User: Target, the host attachment protein from Parachlamydia (possibly one domain of it): MTTKNNSTTWVIVADKCQAKVFHVVKFPKLEEIGYIEHPESRARNQDLVSTEPGRNFQRGGVTRHSYQQETEPKHLEAIKFASEIARYLSVAKQKEKFHRLYVFAEPSFLGLLRQHIDPEIRKMIVSDSSINLINSTIEAIETHLLEI
Starting binder, a 73-residue minibinder: SEARRELEELARRIEAGEVEAGEEAHVAKHALRFLLEEAGAEDPELRRIYEEAMRALEPYLEAFRREQRQQHQ

Here is the predicted structure of the unmutated complex.
Amino acid sequence: MTTKNNSTTWVIVADKCQAKVFHVVKFPKLEEIGYIEHPESRARNQDLVSTEPGRNFQRGGVTRHSYQQETEPKHLEAIKFASEIARYLSVAKQKEKFHRLYVFAEPSFLGLLRQHIDPEIRKMIVSDSSINLINSTIEAIETHLLEI
Amino acid sequence: SEARRELEELARRIEAGEVEAGEEAHVAKHALRFLLEEAGAEDPELRRIYEEAMRALEPYLEAFRREQRQQHQ
């Protein structure tokens, strides 16, 4: 296996609904190489509870004495997405696609994402930041990367 | 103790000029921060080592940022 002199560096930009994956071509210049989407995280709770008992008794065959405590379906979808991102990174790491990682994630999502990323990949994180850059231009992300 | 050794070694490399500008300097900055926290940020000797290394590193970071802004106009 030929090891590059440096390390291949990736940047992940994420919120609860989508993640963009960038390769650092020549620091701080980036090239987008991947995109992961989980639109269910944007769904209203009504749409998500269609398969479970909840405040809406019209779905799932709820009995008339249901005392449902509605789980937060959007939070569950965010957990699924964090796990999906973590799996994406795990697969890429096994293929040696990156050796260093920067993570920028929406404040409400960064902690959840970190919890799901494998410990050995967490050691590869150069820096993570609670900042939502998902709708930022690539140039804005490059500027932020340079300034941290 | 391992974090301490790593901090001291990284600081030595930086002060000897063995760190390239650009990405490597930024990685070194974040590594210094992480290692100080792991080794014991309240230890005055470790903080001094960290601060001296950061002082040596800062010109590389500043010069690179300035170069990048000039190329961007």
Where on the target does this binder sit, and what holds it there?

Reply: Every binding result discussed here, like every structure, comes out of a computation; nothing has been measured at the bench. In the model, the binder lays two helices on the target. Helix 2 carries E23, E24, H26, V27, K29 and H30; helix 3 carries F64, R65 and Q68. The target's side is mixed. T9, R100, Y102 and S127 lie in strands, F27, P28, V126 and I148 in loops, and L146 in a helix. So there is a greasy surface around F27, V126, L146 and I148, with a positive charge at R100. In the starting pose, E23 hydrogen-bonds to T9, forms a salt bridge with R100 and packs against T9, F27 and R100. E24 also pairs with R100. F64 rests on F27, P28 and L146. Each round below changes the best design so far, which I call the reference.

User: Round 1 makes three mutations together, G22L/E23W/Q68I. How does the triple fare?

Reply: It comes out far behind in the prediction, and the reference stays. The model finds no placement it trusts, so the new side chains have no contacts to read. Before the change, E23 holds T9 and R100, Q68 packs on P28 and L146, and G22 makes only slight contact with F27. Tryptophan cannot replace E23's negative charge, which may matter beside R100, but three mutations arrive together and none can be blamed alone.

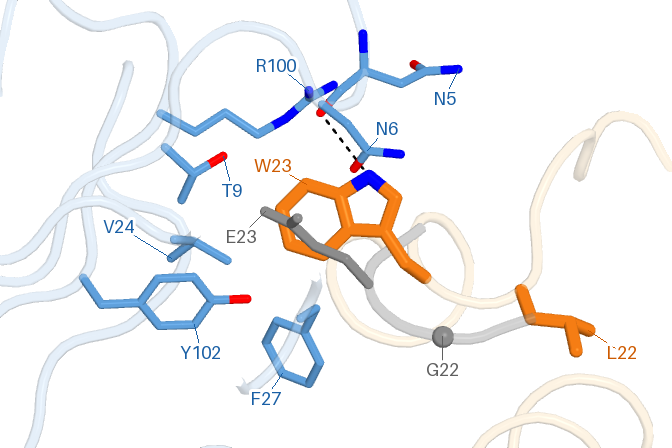
Close-up of G22L/E23W, with old side chains gray, new ones orange and target residues N5, N6, T9, V24, F27, R100 and Y102 blue. Here and below, any dashes link polar atoms that lie close in one sampled model; some don't hold up in repeat predictions, and the text doesn't count them.

User: Round 2 is a single mutation at the same helix 2 position, E23A. What happens?

Reply: E23A is strongly disfavored by the calculation, so the reference is unchanged. Again there is no reliable pose. Here only one residue changes, so the result belongs to position 23. Alanine is small and uncharged: it can neither hydrogen-bond to T9 through its side chain nor pair with R100, and losing those contacts probably accounts for the drop.

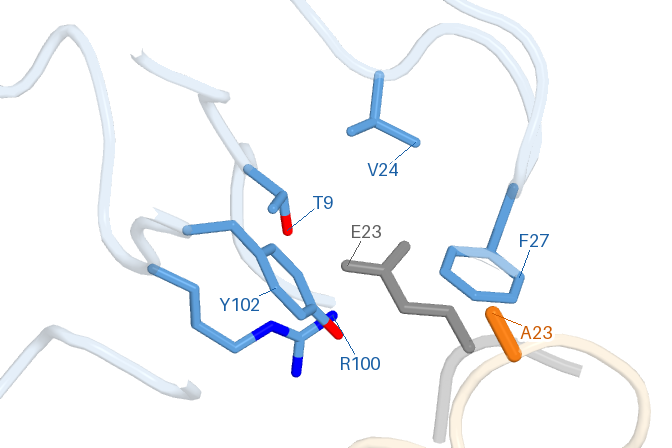
Close-up of E23A laid onto the earlier design's pose, with target residues T9, V24, F27, R100 and Y102.

User: Round 3 combines E23Y with two helix 3 mutations, F64R and R69S. Where does it land?

Reply: Much lower: E23Y/F64R/R69S ranks far worse, and the reference is kept. The model gives no dependable pose. In the reference, F64 packs on F27, P28 and L146, while R69 has no steady contact with the target. Putting a charged arginine among those greasy residues is a likely problem, and E23's charge is lost too, but the round cannot separate the two.

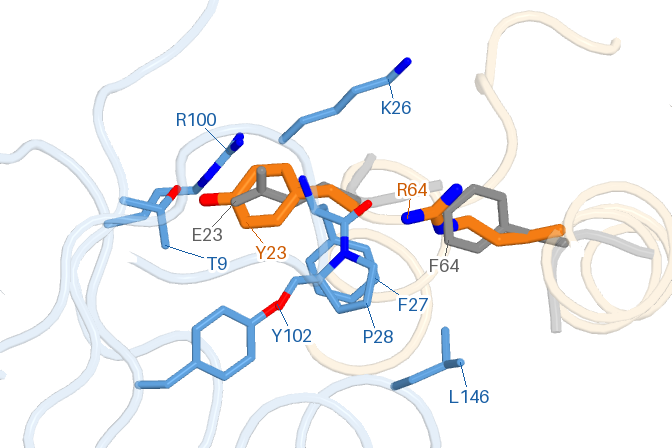
Close-up of E23Y/F64R laid onto the earlier design's pose, with target residues T9, K26, F27, P28, R100, Y102 and L146.

User: Round 4 keeps the negative charge but shortens the side chain, with E24D in helix 2. Is that enough?

Reply: No, E24D is predicted to be severely damaging, and the reference does not move. E24 forms a salt bridge with the target's R100. Aspartate has the same charge on a shorter side chain, so it may not reach as well. That is only an inference, because the variant has no trustworthy pose in which to check the pairing.

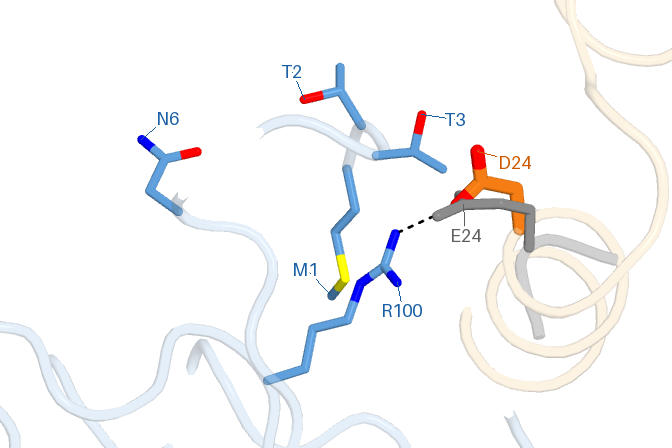
Close-up of E24D, with target residues M1, T2, T3, N6 and R100.

User: Round 5 changes three helix 3 residues at once, F64W/R65F/Q68M. What does the prediction say?

Reply: It is a far poorer predicted binder, so the reference carries on unchanged. All three positions touch L146 in the reference; F64 and Q68 also pack on P28, and F64 on F27. The mutations make this patch bulkier and greasier, yet the model cannot place the result with confidence. Crowding is a possible reason, though the triple does not show which residue would cause it.

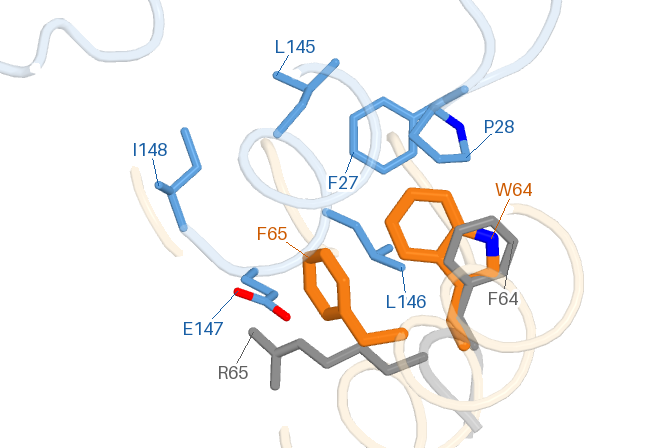
Close-up of F64W/R65F laid onto the earlier design's pose, with target residues F27, P28, L145, L146, E147 and I148.

User: Round 6 is V27I, one extra carbon on a helix 2 residue. Does so small a mutation register?

Reply: It does: V27I ranks worse, though not drastically so, and the reference is retained. V27 packs on both R100 and V126 of the target. I27 still packs on R100 but loses V126. The larger side chain perhaps fits less well here, so added grease does not bring added contact.

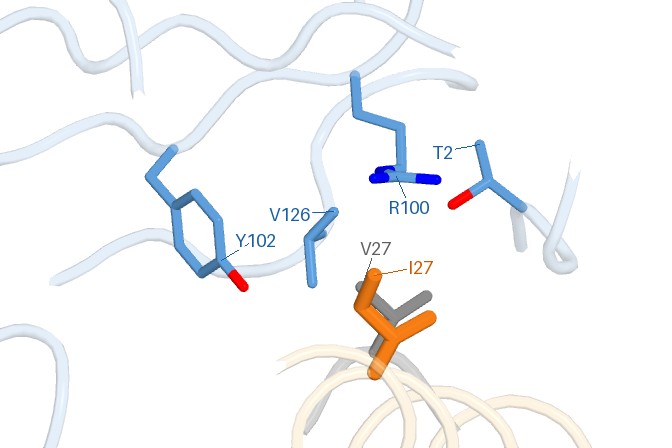
Close-up of V27I, with target residues T2, R100, Y102 and V126.

User: Round 7 turns to the far end of helix 2, replacing an aromatic residue with a charged one, F34K. What is its effect?

Reply: F34K comes out ahead in the prediction and becomes the new reference. F34 has no steady contact with the target. K34 hydrogen-bonds through its side chain to the backbone of I125. A long, polar side chain can make such a bond where phenylalanine's cannot, which probably contributes to the gain.

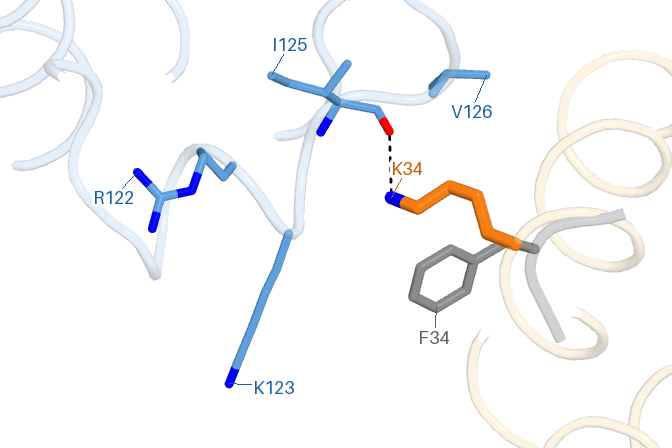
Close-up of F34K, with target residues R122, K123, I125 and V126.

User: With K34 in place, round 8 tries A31R/Q68T/Q71A. Does the set change the ranking?

Reply: Hardly at all; the set is predicted to be tolerated, with a result about level with the reference, which stays as it is. T68 still packs on P28 and L146, as Q68 does. Positions 31 and 71 have no steady target contact before or after. Elsewhere, E24 gains a salt bridge with R100 and H26 loses a hydrogen bond to Y102. Those shifts may offset each other, but the round cannot show it.

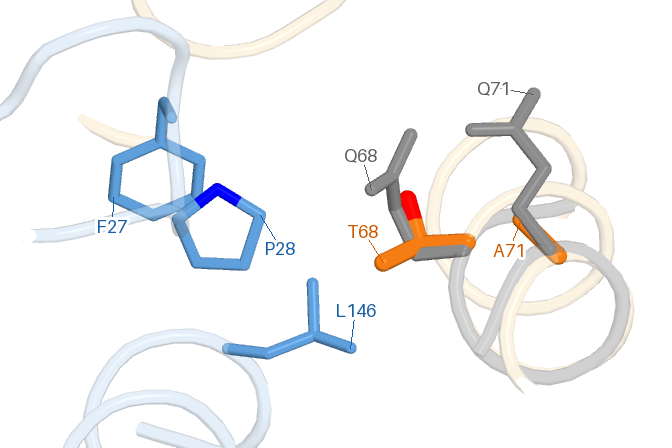
Close-up of Q68T/Q71A, with target residues F27, P28 and L146.

User: Round 9 goes back to position 64 with a smaller, non-aromatic residue, F64L. How does it rank?

Reply: F64L ranks better and is the new reference. The side chain packs on F27 and L146 both before and after. Around it, E24 gains a salt bridge with R100, and H26 and H30 gain hydrogen bonds to the backbones of L146 and I148. One salt bridge, from R69 to the target's E147, disappears. Leucine stays greasy but is less bulky, which may let the neighboring residues settle better.

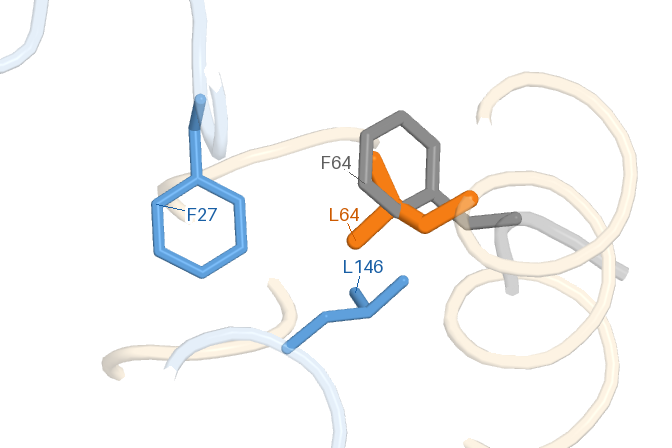
Close-up of F64L, with target residues F27 and L146.

User: Round 10 reverses a charge in helix 3, with E58R. Does the target notice?

Reply: Apparently not. E58R is calculated to be about as good as the reference, and it is not carried forward. Neither E58 nor R58 has a steady contact with the target, which fits the lack of change.

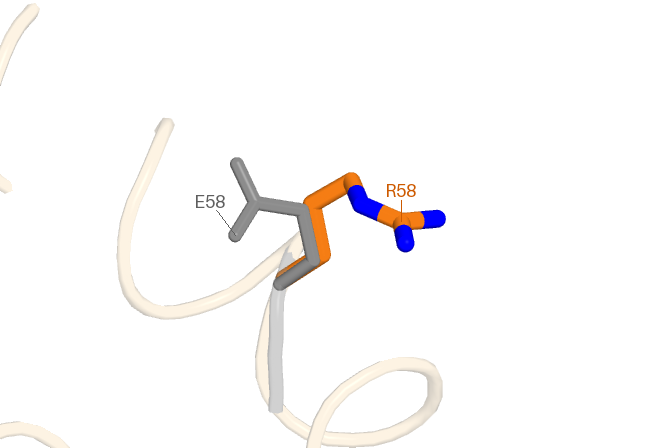
Close-up of E58R, where no target residue is close enough to be drawn.

User: Round 11 makes K29M/A31R/Q68T together. What comes of it?

Reply: The triple is favored by the calculation, and all three mutations enter the new reference. The contacts do not explain why. K29 gives up a hydrogen bond to the backbone of I148, and M29 makes only slight contact there. T68 keeps its packing on P28 and L146 but loses Q68's hydrogen bond to T143. R31 has no steady contact, and H26 loses its contacts with I148. The credit belongs to the set, not to any one member.

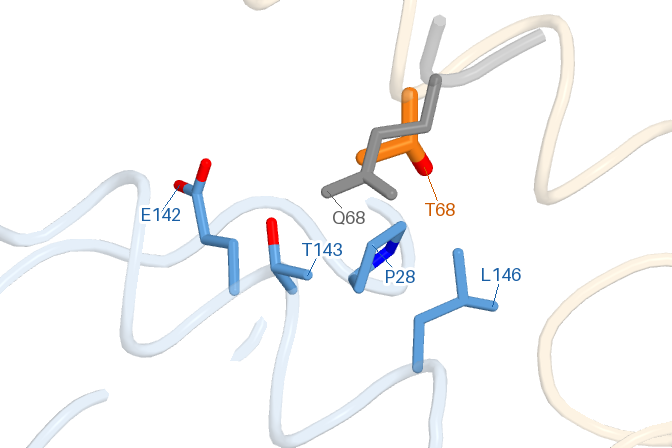
Close-up of Q68T, with target residues P28, E142, T143 and L146.

User: Round 12 trims position 64 further, with L64V. Does the smaller side chain suit it?

Reply: L64V comes out behind in the prediction, so L64 stays in the reference. V64 still packs on F27 and L146, and H26 even gains a hydrogen bond to the backbone of I148. The list of contacts therefore doesn't account for the loss. Valine is smaller than leucine and may simply fill the greasy patch less fully.

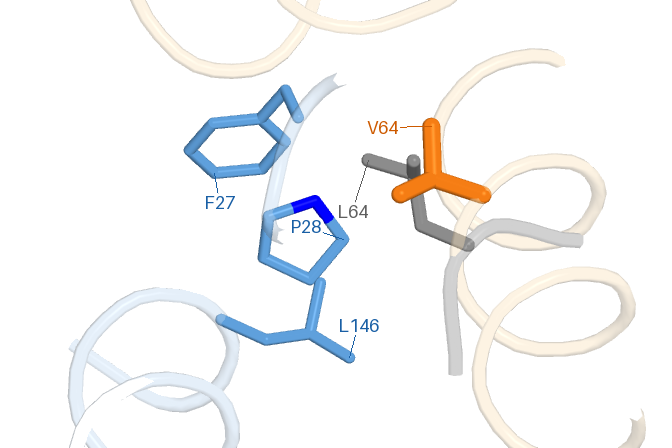
Close-up of L64V, with target residues F27, P28 and L146.

User: Round 13 puts the opposite charge at position 23, with E23R. What does that do?

Reply: It is a much poorer predicted binder, and the reference holds. E23 hydrogen-bonds to T9, pairs with R100 and packs on F27 and R100. R23 keeps only a slight touch on F27. H30 also loses its packing on I148, although H26 gains a hydrogen bond to that residue's backbone. Two positive charges repel, so an arginine facing R100 is a plausible cause.

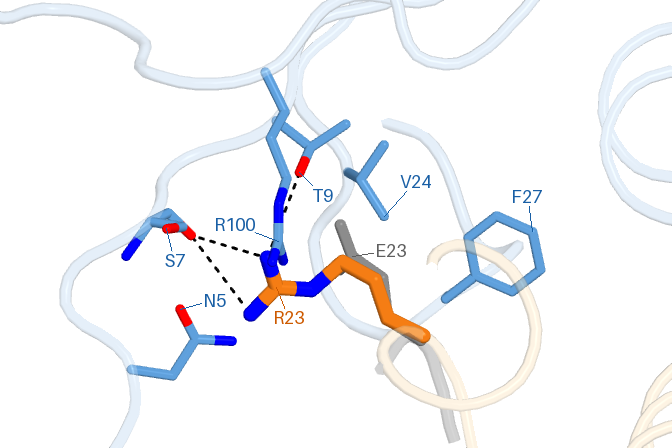
Close-up of E23R, with target residues N5, S7, T9, V24, F27 and R100.

User: Round 14 swaps one ring for a larger one in helix 2, with H26Y. Is it an even trade?

Reply: Not quite: H26Y is disfavored by the calculation, and H26 remains in the reference. H26 packs on F27 and Y102, and hydrogen-bonds to Y102 and to the backbones of L145 and L146. Y26 keeps F27 and the L146 backbone bond and adds packing on L146, but loses Y102 and L145. New contacts from E23 to T9 and from R33 to the I148 backbone do not make up the difference. Histidine's smaller ring perhaps suits this crowded spot better.

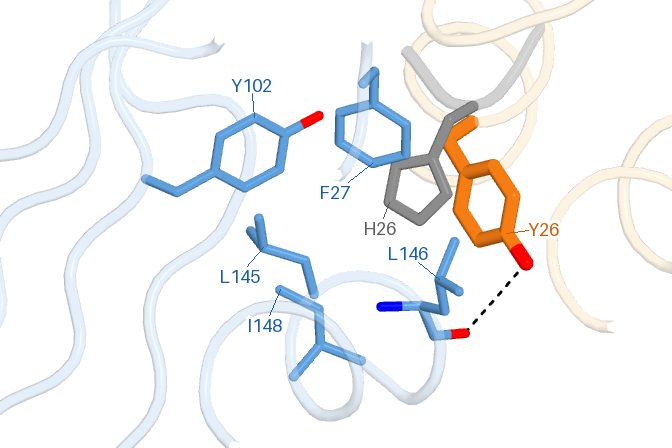
Close-up of H26Y, with target residues F27, Y102, L145, L146 and I148.

User: Round 15 tests E23W by itself, on the improved reference. What is the verdict now?

Reply: E23W ranks far worse, and the reference is unchanged. This time no other mutation shares the blame. The model again offers no pose it trusts. Tryptophan is large and cannot carry the charge that E23 presents to R100, so both its size and its chemistry may count against it.

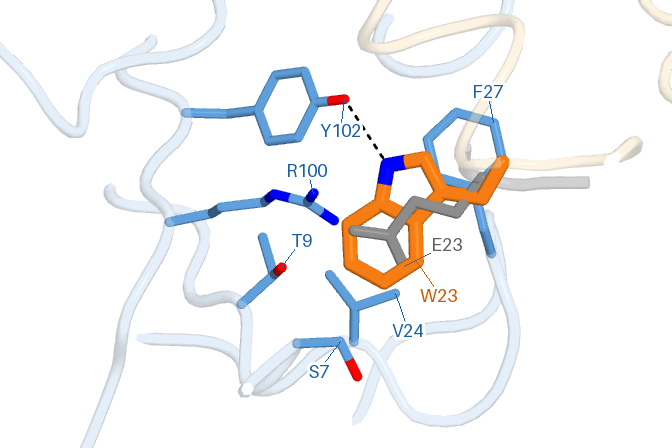
Close-up of E23W, with target residues S7, T9, V24, F27, R100 and Y102.

User: Round 16 exchanges one positive residue for another, with K34R. Any difference?

Reply: Next to none: K34R is predicted to be tolerated, at about the reference's level, and K34 is kept. Its side chain hydrogen-bonds to the backbone of I125; R34 does the same and adds the backbone of V126. Both are long and positively charged, which probably explains why they are interchangeable here. The extra bond brings no clear predicted gain.

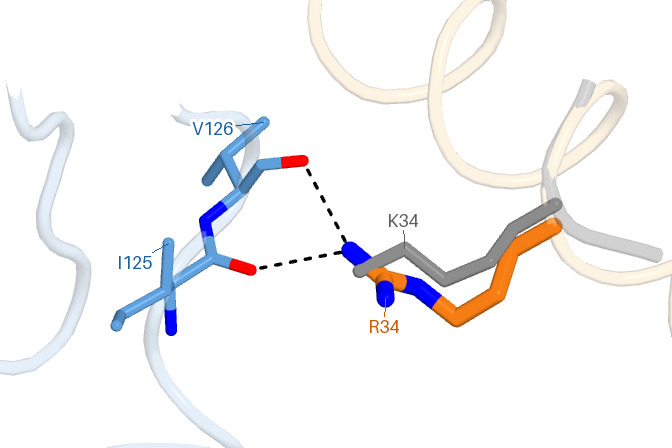
Close-up of K34R, with target residues I125 and V126.

User: Round 17 restores the original aromatic residue at position 64, with L64F, in the present reference. How does it do?

Reply: L64F is predicted to be highly damaging, so L64 stays. L64 packs on F27 and L146, whereas F64 keeps only F27. H26 gains contacts with I148 but loses its hydrogen bond to the L146 backbone. The bulkier ring probably fits less well beside L146.

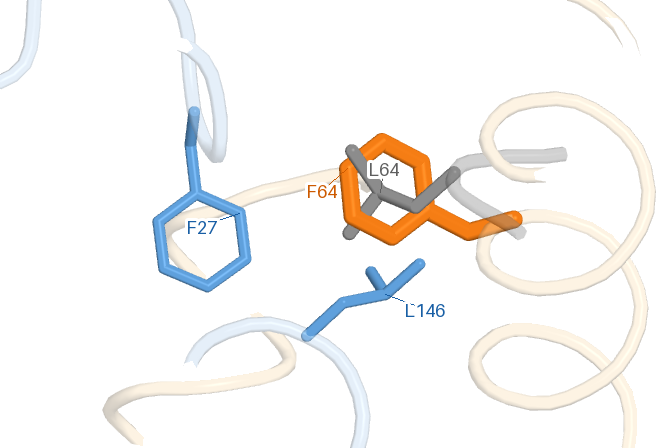
Close-up of L64F, with target residues F27 and L146.

User: Round 18 gives position 23 a flexible, uncharged side chain, with E23M. Can that stand in?

Reply: Only in part. E23M is a poorer predicted binder, though by less than the arginine or tryptophan versions, and the reference stays. M23 packs on T9 and F27, but the hydrogen bond to T9 and the salt bridge with R100 are gone, and V27 loses its packing on R100. Methionine offers grease where polar contacts are missing, which may explain the partial loss.

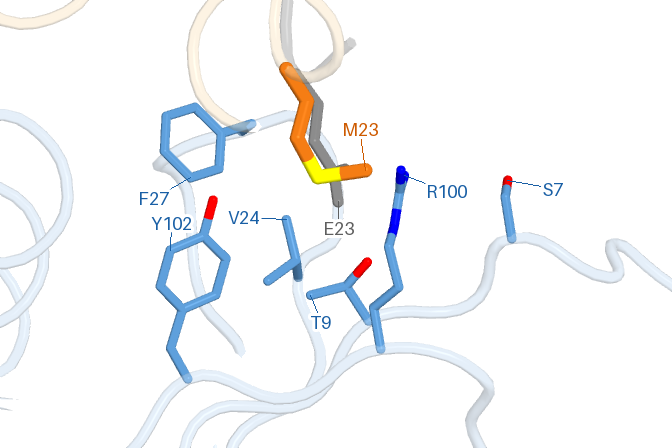
Close-up of E23M, with target residues S7, T9, V24, F27, R100 and Y102.

User: Round 19 is E23Q, close to glutamate in size but without the charge. What does it show?

Reply: E23Q comes out level with the reference in the prediction, so E23 is kept. Q23 retains the hydrogen bond to T9 and the packing on F27, while the salt bridge and packing with R100 are lost. This suggests that the polar contact with T9 matters more here than the charge.

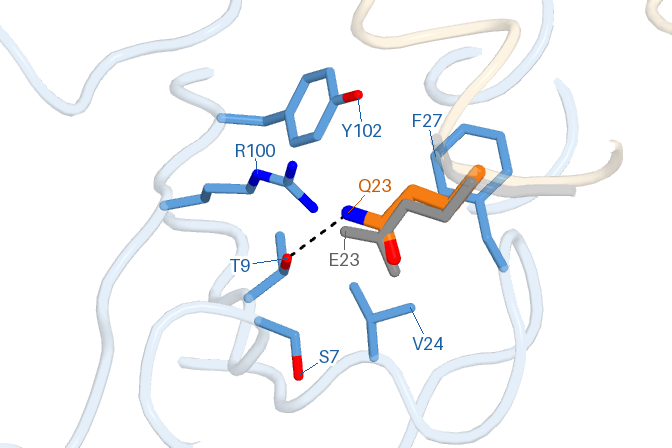
Close-up of E23Q, with target residues S7, T9, V24, F27, R100 and Y102.

User: Which design stands as the overall best, and how does it differ from the start?

Reply: It is the round 11 design, which carries K29M, A31R, F34K, F64L and Q68T. It ranks far better than the start in the prediction, and its modelled interface is a confident one. Its sequence is: SEARRELEELARRIEAGEVEAGEEAHVAMHRLRKLLEEAGAEDPELRRIYEEAMRALEPYLEALRRETRQQHQ

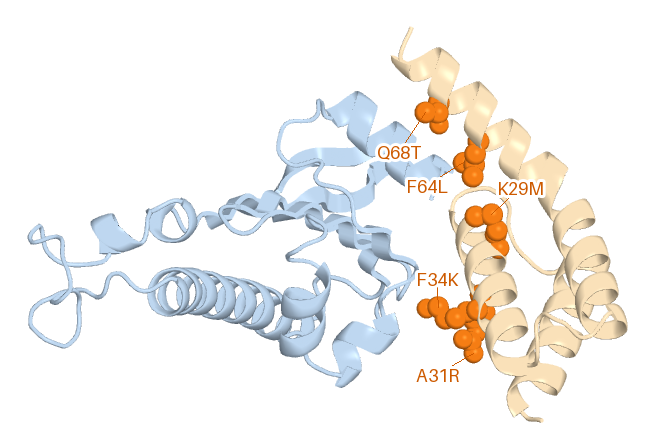
The whole final complex, with the target pale blue, the binder pale orange and the side chains that differ from the start shown as orange spheres.

User: What, then, does this target want from a binder?

Reply: The predictions favor a polar anchor at position 23 of the binder, able to hydrogen-bond to T9. Glutamate and glutamine rank alike; methionine is worse, and alanine, arginine and tryptophan are far worse. At 24, glutamate is favored over aspartate, probably for its reach to R100, though that salt bridge comes and goes among the good models.

Farther along helix 2, the predictions favor histidine over tyrosine at 26, valine over isoleucine at 27, and a long positive residue at 34, lysine or arginine, to bond to the I125 backbone. H30 packs on V126, S127 and I148 in the final model, but no round tests it.

On helix 3, position 64 wants a greasy side chain of middling size against F27 and L146. Leucine outranks both valine and phenylalanine, while arginine and tryptophan appear only in failed combinations. Threonine at 68 keeps the packing on P28 and L146, but its own share of the gain is unknown, as are those of M29 and R31.

What the predictions advise against is losing the polar group at 23, placing a positive charge there beside R100, or adding bulk at 27 or 64 in the hope of more contact. Position 58, away from the target, seems to matter little.